# An antibody Fv against a helix-hairpin-helix domain

The binder covered a largely polar surface made of two helices and their neighboring loops, including a stretch near the C-terminus. The target was a helix-hairpin-helix DNA-binding motif class 1 domain-containing protein from candidate division NC10, or possibly one domain of it. All structures and outcomes here were computed, and none was tested experimentally.

Target: MRAEAPTPIKVDLNQAGVEELGRLPGITPSLAERIARNRPYRKLDDLVTRKVLGKKQFARIRELVLVNRGSQ

Starting Fv: VH: QVQLQQSGADLVRPGASVKLSCTASGFKITYDNMHWVKQRPEQGLEWIGRIYPFNGNTKYAPKFQDKATLTADTSSNTAYLQLSSLTSEDTAVYYCGRNFSSGSWGQGTTLTVSS VL: DIVMTQSQKLMSTSVGDRVSITCKASQIINVYVAWYQQKPGQSPKPLIYLLAKRATGVPDRFTGSGSGTDFTLTINNVQSDDLADYFCLQNDLNTNTFGAGTKLELK

In silico complex, binder last:
């Protein structure tokens, strides 16, 4: 009787490795590298406003990612 | 297949500097935060800092700010930890690690500073 | 800096037991909690990251949980191979702090 208690565990756009980024829905290895090349991010919308991802690509992952304020 | 190979054990004198290396195989370090950790005998783990090799950005724990310098060479797929002004407190095993999420850790480098 | 306190330095258990190793943060740290296993003479091995996510190759009998300042690594059905030191870590991008460790030994 072990419950599946899926807490949404988000991927940190500034800290996650490329393999972890690549496990996000619709994120290919080359897209994961593009995300990494454009670090750091200050907010999630940077992915779209800086043209790293398209709007549809972003929509698929926006609830699965976070931005730690992180060092710049 | 994925490995982090660290440089061999080193014995150094107080006051000297040392540069420890960590070479990756099976992945490129360019887009991964590379971390360094210190472990003295019978003590816990201390985070030294990390480097993002793509752009060279570093962050250090406060106690290591004036002790450690992290660099990386993406062409050789190698991260480096330089320790300066060595004292007996620097005697420890030093580990490099690929990001904390799913990363590999090296086998450790034992540094002995003779007193 | 955030202090991670593992109040249990040593825990004795038996094969098949369920063990809970605790870690308390000096301030609220959300999901930036990880757990590491270290066997004698070996490098630390990642077990859990982002509070509850198992690292690659870690069996599902290892689970992480908690919130706020109170975090737990639970080992179900302890095996003899689980004899090791266990460290918690808070790991946000700006700071990283390990707990002092909990040694798990078999009775």
């Amino acid at each position: 009787m072990r419950a599946e208690a899926p807490t949404p565990i988000k991927v940190d756009l500034n800290q996650a490795g490329v393999e972890e980024l690549g496990r996000l829905p619709g994120i290919t290895p080359s897209l994961a590298e593009r995300i990494a090349r454009n670090r750091p991010y200050r907010k999630l919308d940077d992915l779209v406003t800086r043209k790293v991802l398209g709007k549809k690509q972003f929509a698929r992952i926006r609830e699965l990612v976070l931005v730690n304020r992180g060092s710049q | 297949q994925v490995q982090l190979q660290q440089s061999g054990a080193d014995l150094v004198r107080p006051g000297a500097s040392v540069k420890l290396s960590c070479t990756a195989s099976g992945f490129k370090i360019t887009y991964d935060n590379m971390h360094w950790v210190k472990q003295r005998p019978e003590q816990g783990l201390e985070w030294i800092g990390r480097i993002y090799p793509f752009n060279g950005n570093t962050k250090y724990a406060p106690k290591f700010q004036d002790k450690a310098t992290l660099t990386a060479d993406t062409s050789s797929n190698t991260a480096y930890l330089q320790l300066s002004s060595l004292t007996s407190e620097d005697t420890a095993v030093y580990y490099c690690g690929r990001n904390f999420s799913s990363g590999s850790w090296g086998q450790g480098t034992t540094l002995t500073v003779s007193s | 800096d955030i202090v991670m306190t593992q109040s249990q330095k040593l825990m004795s258990t038996s094969v098949g037991d369920r063990v809970s190793i605790t870690c308390k943060a000096s301030q609220i740290i959300n999901v930036y909690v990880a757990w590491y296993q270290q066997k004698p003479g070996q490098s630390p091995k990642p077990l859990i990251y982002l509070l509850a996510k198992r690292a690659t190759g870690v069996p599902d009998r290892f689970t992480g949980s908690g919130s706020g300042t109170d975090f737990t690594l639970t080992i179900n059905n302890v095996q003899s191979d689980d004899l090791a030191d266990y460290f918690c870590l808070q790991n946000d991008l700006n700071t990283n702090t390990f707990g002092a460790g909990t040694k798990l030994e078999l009775k």

Numbering is sequential along each chain. Binder residues carry VH or VL, and unprefixed residues belong to the target. Each candidate was compared with the parent sequence, the best design up to that point.

## The VL contacts near Ile9 and Asn68

VH Thr30→Lys + VL Lys53→Ser was predicted to stabilize the complex and became the parent sequence. VH position 30 had no lasting contact either way. In CDR-L2, serine stayed against Ile9 but gave up the lysine's salt bridge to Glu20. That bridge appeared dispensable, though the contacts did not explain the gain.

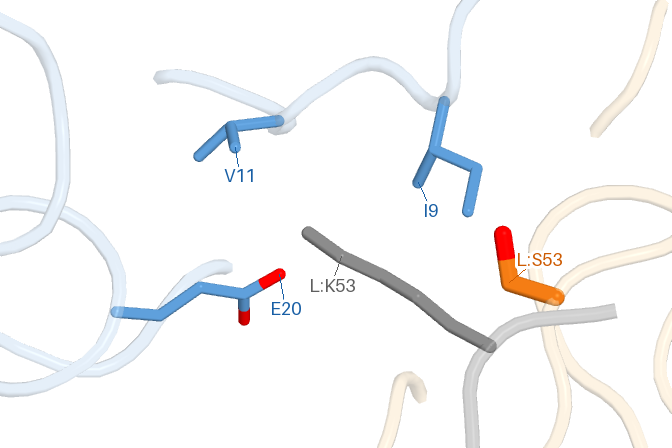
VL Lys53→Ser near Ile9, Val11 and Glu20, with the old side chain gray, the new one orange and target residues blue. Each close-up shows one of several predicted models, with close polar atoms joined by dashes; the description keeps to bonds found in a majority of the models.

VL Asn30→Gln + VL Tyr32→Gln left computed binding about level, and the parent sequence stayed. VL position 30 remained out of contact. In CDR-L1, the tyrosine had lain against Asp12, Leu66 and Asn68, hydrogen bonding to Asp12 and the backbone of Val67 and Asn68. Glutamine kept only the Asn68 contact, at surprisingly little cost.

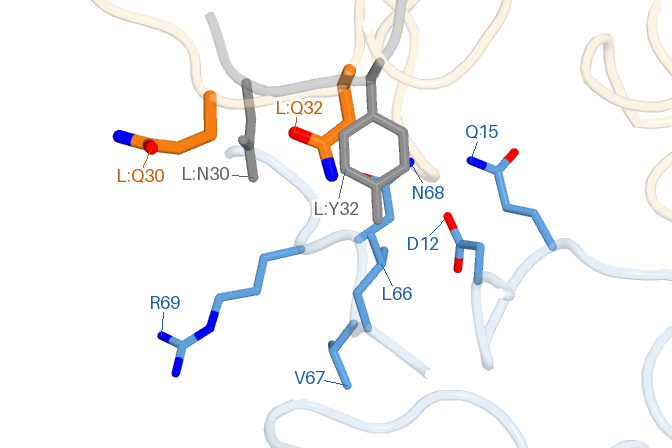
VL Asn30→Gln + VL Tyr32→Gln with Asp12, Gln15 and Leu66 through Arg69.

## The helices and their flanking loops

VH Phe54→Glu + VL Asp92→Leu scored far below the parent sequence. The CDR-H2 phenylalanine had rested against Arg37, which glutamate only grazed despite its complementary charge. VL position 92 stayed marginal near Asn68, and new hydrogen bonds from VH Ser101 and VL Tyr49 to Glu20 did not compensate. Arg37 may prefer a flat ring beside it to an acid.

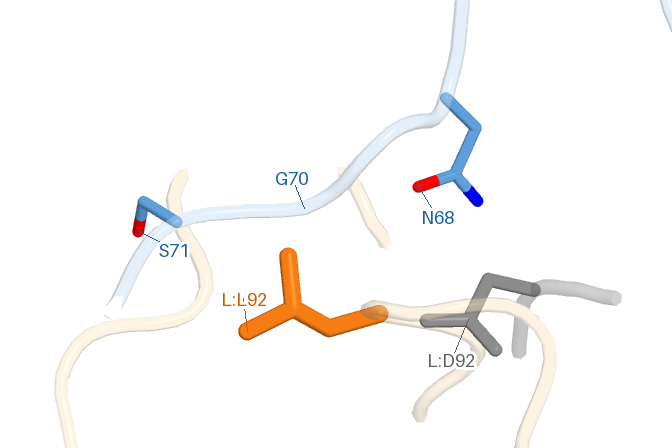
VL Asp92→Leu near Asn68, Gly70 and Ser71, with the old binder laid onto the new pose.

VH Tyr52→Trp + VL Leu93→His was predicted to destabilize the complex severely. The CDR-H2 tyrosine had hydrogen bonded to the Ala36 backbone and leaned on Arg39, while the CDR-L3 leucine had covered Gln15. The candidate could not be placed reliably, leaving the replacements' contacts unknown.

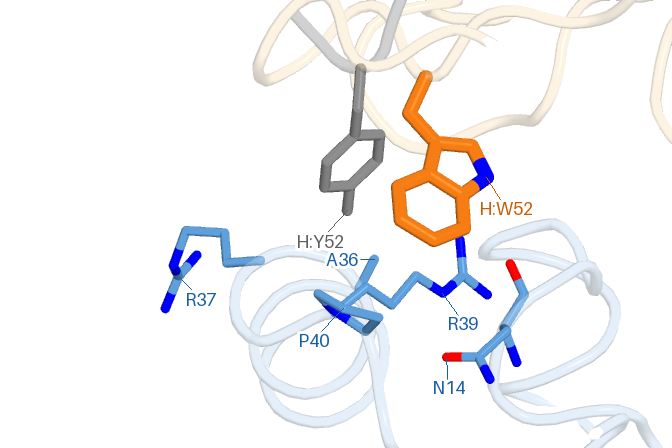
VH Tyr52→Trp with Asn14, Ala36, Arg37, Arg39 and Pro40.

With VH Arg98→Ala + VL Asn30→Thr, computed binding went down. Alanine removed the salt bridge from CDR-H3 to Glu19, and the threonine merely brushed Arg69. The missing charge pair was the likelier cause.

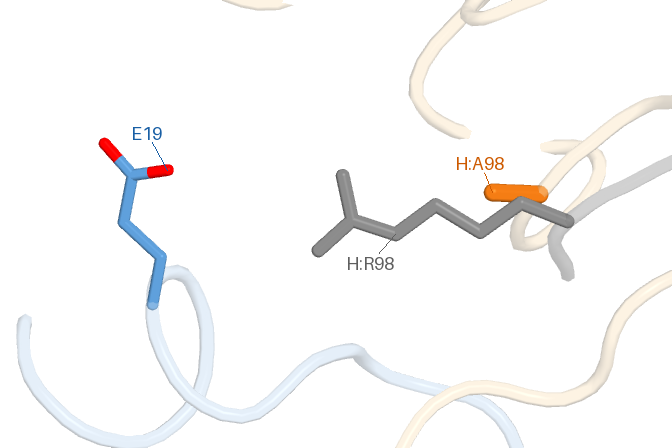
VH Arg98→Ala beside Glu19.

VH Phe54→Glu + VL Tyr32→Asn came out far behind in the prediction, without a dependable binding mode. It removed both the ring on Arg37 and the ring spanning Asp12 and Asn68. Since glutamine had been tolerated at VL position 32, suspicion fell more on the glutamate.

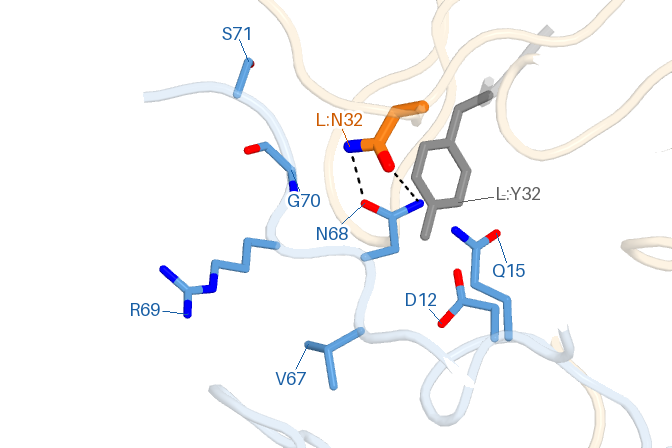
VL Tyr32→Asn with Asp12, Gln15 and Val67 through Ser71.

VH Tyr31→Phe + VH Tyr52→Trp was predicted to diminish binding. In CDR-H1, phenylalanine preserved the contacts with Val18, Glu33, Ala36 and Arg37, along with the backbone hydrogen bond to Arg39. Tryptophan lay against Arg39 and Pro40 but lost the bond to Ala36, plausibly the costlier change. Nearby, VH Asn33 switched its hydrogen bond from the Asn14 backbone to that of Gln15, and VH Asp32 gained one to the Val18 backbone.

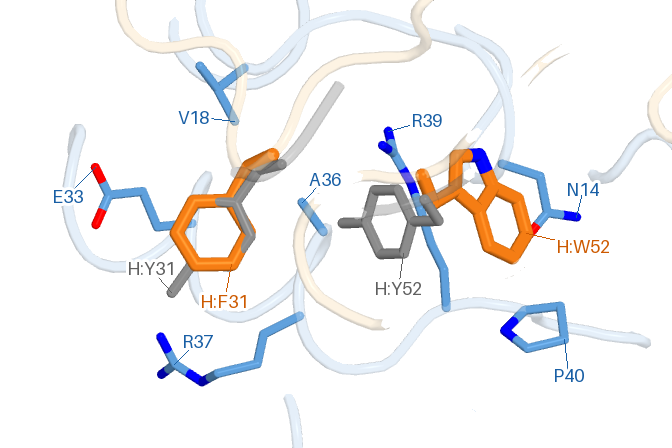
VH Tyr31→Phe + VH Tyr52→Trp with Val18, Glu33, Ala36, Arg37, Arg39 and Pro40.

VH Tyr31→Phe + VH Asp32→Tyr also scored below the parent sequence, and the binder docked differently. The aspartate had only skimmed Gly17 and Val18, whereas the new tyrosine sat against Val18 and Glu33, hydrogen bonding to the latter. The phenylalanine was left with Arg39 and a backbone bond to Val18. The neighboring rings may have competed for one patch.

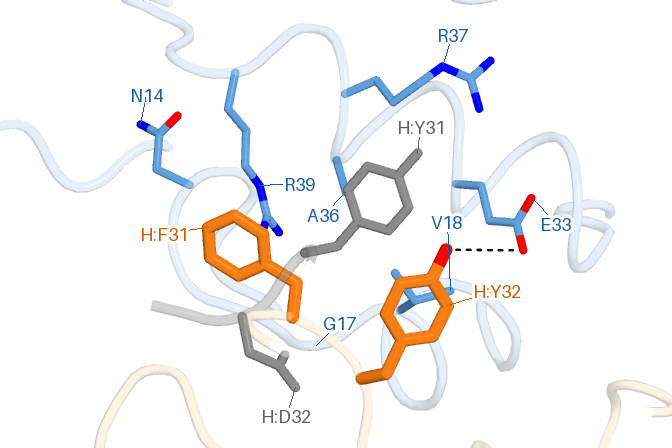
VH Tyr31→Phe + VH Asp32→Tyr with Gly17, Val18, Glu33 and Arg39.

Computed binding fell with VH Phe54→Leu + VL Tyr32→Leu. The VH leucine still met Arg37, while the VL leucine retained only Asn68 and lost the tyrosine's hydrogen bonds. Glutamine had shed the same contacts without penalty, so either leucine suited this polar site less well or Arg37 favored an aromatic partner.

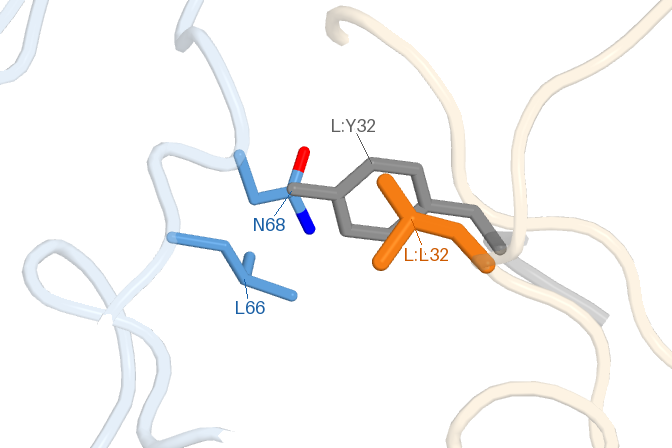
VL Tyr32→Leu near Leu66 and Asn68, with the old binder laid onto the new pose.

## Around Asn14, Gln15 and the Arg37–Arg39 edge

VH Ser101→Val + VL Thr95→Ser was predicted to boost binding and was carried forward. In CDR-H3, serine had lightly touched Gln15 and Glu20, and valine grazed only Gln15. VL position 95 made no persistent contact in either form. Nothing in these contacts accounted for the improvement.

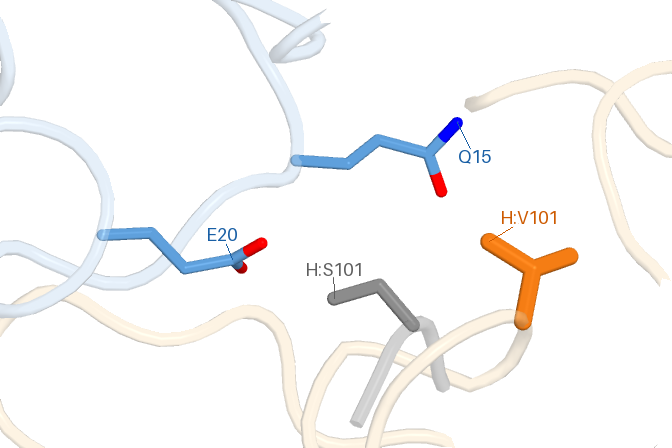
VH Ser101→Val near Gln15 and Glu20.

VH Phe54→Ser + VL Gln27→Leu sent computed binding sharply down and gave no trustworthy placement. The glutamine had been peripheral, just reaching Ser71. Replacing the broad ring on Arg37 with a small polar side chain was the more probable cause.

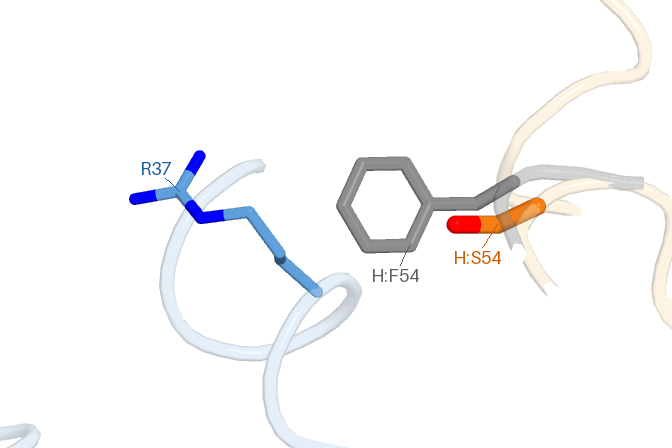
VH Phe54→Ser beside Arg37.

VH Asn99→Leu + VH Ser102→Lys scored far below the parent sequence. The asparagine had nestled against Gln15 and hydrogen bonded to its backbone, which leucine's side chain cannot do. The serine had been at the fringe of Glu20. The binder shifted, and neither new CDR-H3 residue held a contact, so lysine gained no salt bridge.

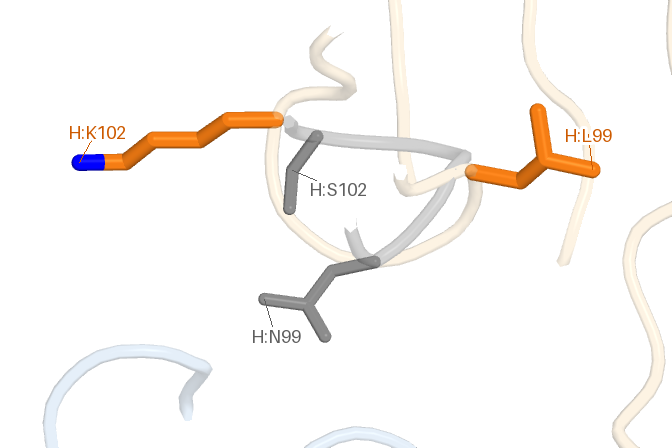
VH Asn99→Leu + VH Ser102→Lys, with the old binder laid onto the new pose and no target residue close enough to draw.

For VH Tyr52→Lys + VL Leu50→Met, the prediction was a strongly destabilized complex, with the binder's position uncertain. The tyrosine had hydrogen bonded to Arg39 and the Ala36 backbone, and the leucine had contacted Leu66. Methionine kept the hydrophobic character, so losing the ring and bringing a positive charge toward Arg39 seemed more damaging.

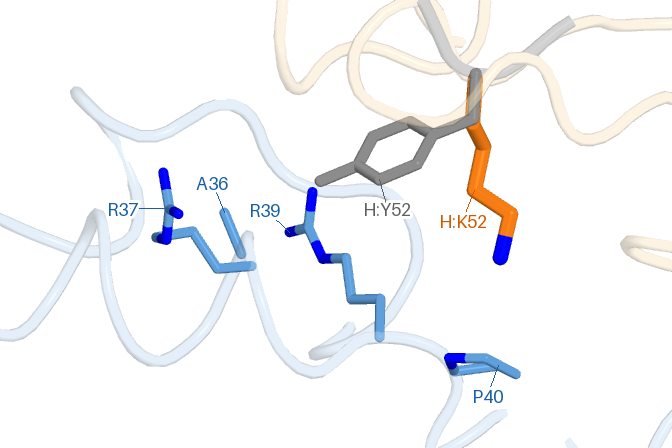
VH Tyr52→Lys with Ala36, Arg37, Arg39 and Pro40, the variant laid onto the earlier pose.

VH Asn33→Tyr + VL Leu93→Ile came out ahead in the prediction and became the parent sequence. Tyrosine traded a hydrogen bond to the Asn14 backbone for packing against that residue. Isoleucine kept the leucine's contact with Gln15 but not Asn14. VH Val101 settled onto Gln15, and VL Tyr32 engaged Asp12 while releasing the Val67 backbone. A closer fit along this loop may have explained the gain.

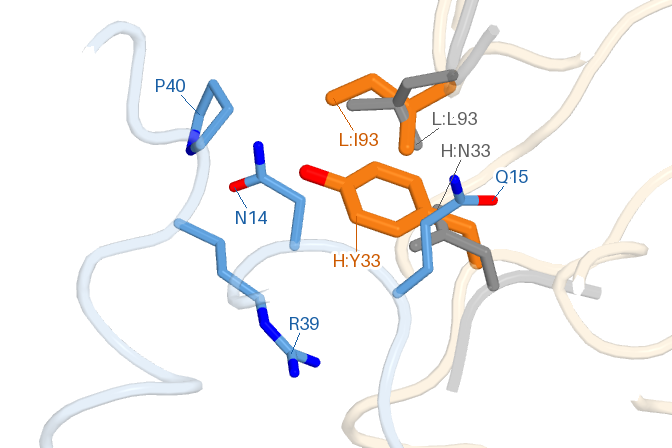
VH Asn33→Tyr + VL Leu93→Ile with Asn14, Gln15, Arg39 and Pro40.

VH Tyr52→Asp + VL Asn91→Gly was predicted to diminish binding greatly, and no reliable arrangement emerged. It removed the tyrosine serving Ala36 and Arg39, plus a hydrogen bond from CDR-L3 to Gln15. An acid offered near Arg39 did not make up for those losses.

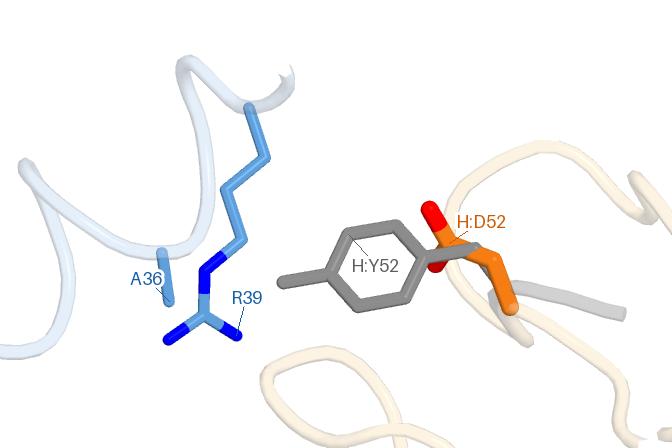
VH Tyr52→Asp with Ala36 and Arg39.

Computed binding dropped with VH Tyr33→His + VH Val101→Ser. Histidine hydrogen bonded to the Asn14 backbone in place of the tyrosine's packing, and serine only brushed Gln15. Packing was also lost between VH Asn99 and Gln15, VL Tyr32 and Asp12, and VL Leu50 and Leu66, suggesting a generally looser interface.

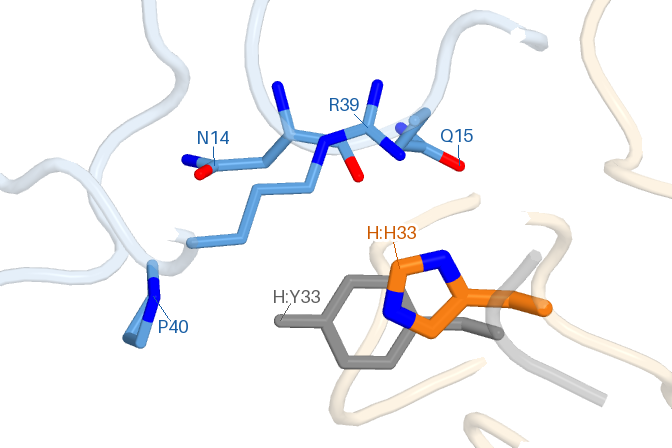
VH Tyr33→His with Asn14, Gln15, Arg39 and Pro40.

VH Phe54→Asp + VL Asn91→His finished far behind in the prediction. Aspartate scarcely reached Arg37, echoing the earlier glutamate. Histidine lost the asparagine's hydrogen bond to Gln15 and only skimmed Gln15 and Asn68, while VL Tyr32 let go of Asp12. Either mutation could have contributed.

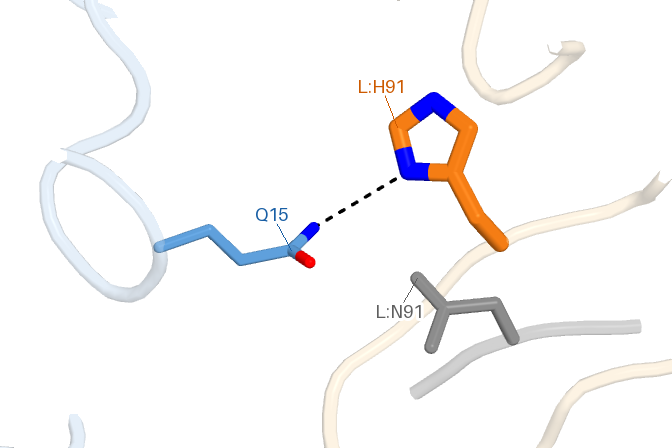
VL Asn91→His beside Gln15.

## The whole interface

The best design carried VH Thr30→Lys + VH Asn33→Tyr + VH Ser101→Val + VL Lys53→Ser + VL Leu93→Ile + VL Thr95→Ser. It scored far above the starting Fv, with a confidently predicted interface.

Final Fv: VH: QVQLQQSGADLVRPGASVKLSCTASGFKIKYDYMHWVKQRPEQGLEWIGRIYPFNGNTKYAPKFQDKATLTADTSSNTAYLQLSSLTSEDTAVYYCGRNFVSGSWGQGTTLTVSS VL: DIVMTQSQKLMSTSVGDRVSITCKASQIINVYVAWYQQKPGQSPKPLIYLLASRATGVPDRFTGSGSGTDFTLTINNVQSDDLADYFCLQNDINSNTFGAGTKLELK

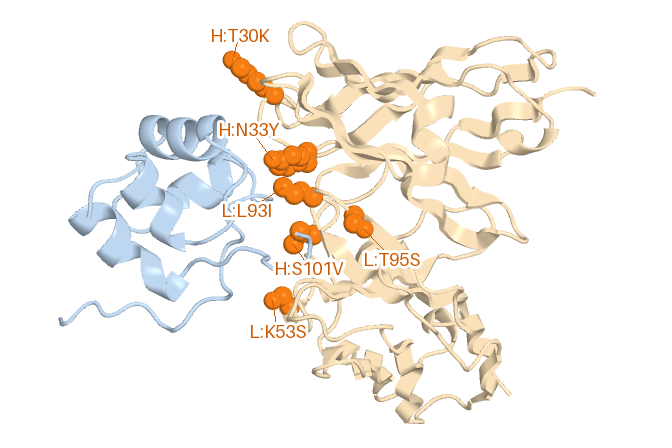
The final complex, with the target pale blue, the binder pale orange and side chains that differ from the start as orange spheres.

Because mutations came in pairs, individual preferences remained inferences. Along the helical edge, the predictions favored aromatic side chains: VH Tyr31 across Val18, Glu33, Ala36 and Arg37, VH Phe54 on Arg37, and VH Tyr52 hydrogen bonding to Ala36 and Arg39. Every candidate that replaced either CDR-H2 ring fell behind. Glu19 appeared to want the positive charge of VH Arg98.

Around Asn14 and Gln15, the predictions favored packing from VH Tyr33, VH Val101 and VL Ile93, with hydrogen-bonding amides at VH Asn99 and VL Asn91. VL Tyr32 spanned Asp12 and Asn68, although glutamine was tolerated there, and VL position 53 needed no salt bridge to Glu20.

The predictions argued against charged or small polar replacements for the CDR-H2 rings, even acids facing the target's arginines. They also disfavored tryptophan at VH position 52, a further ring at VH position 32, and giving up the hydrogen bonds to Gln15.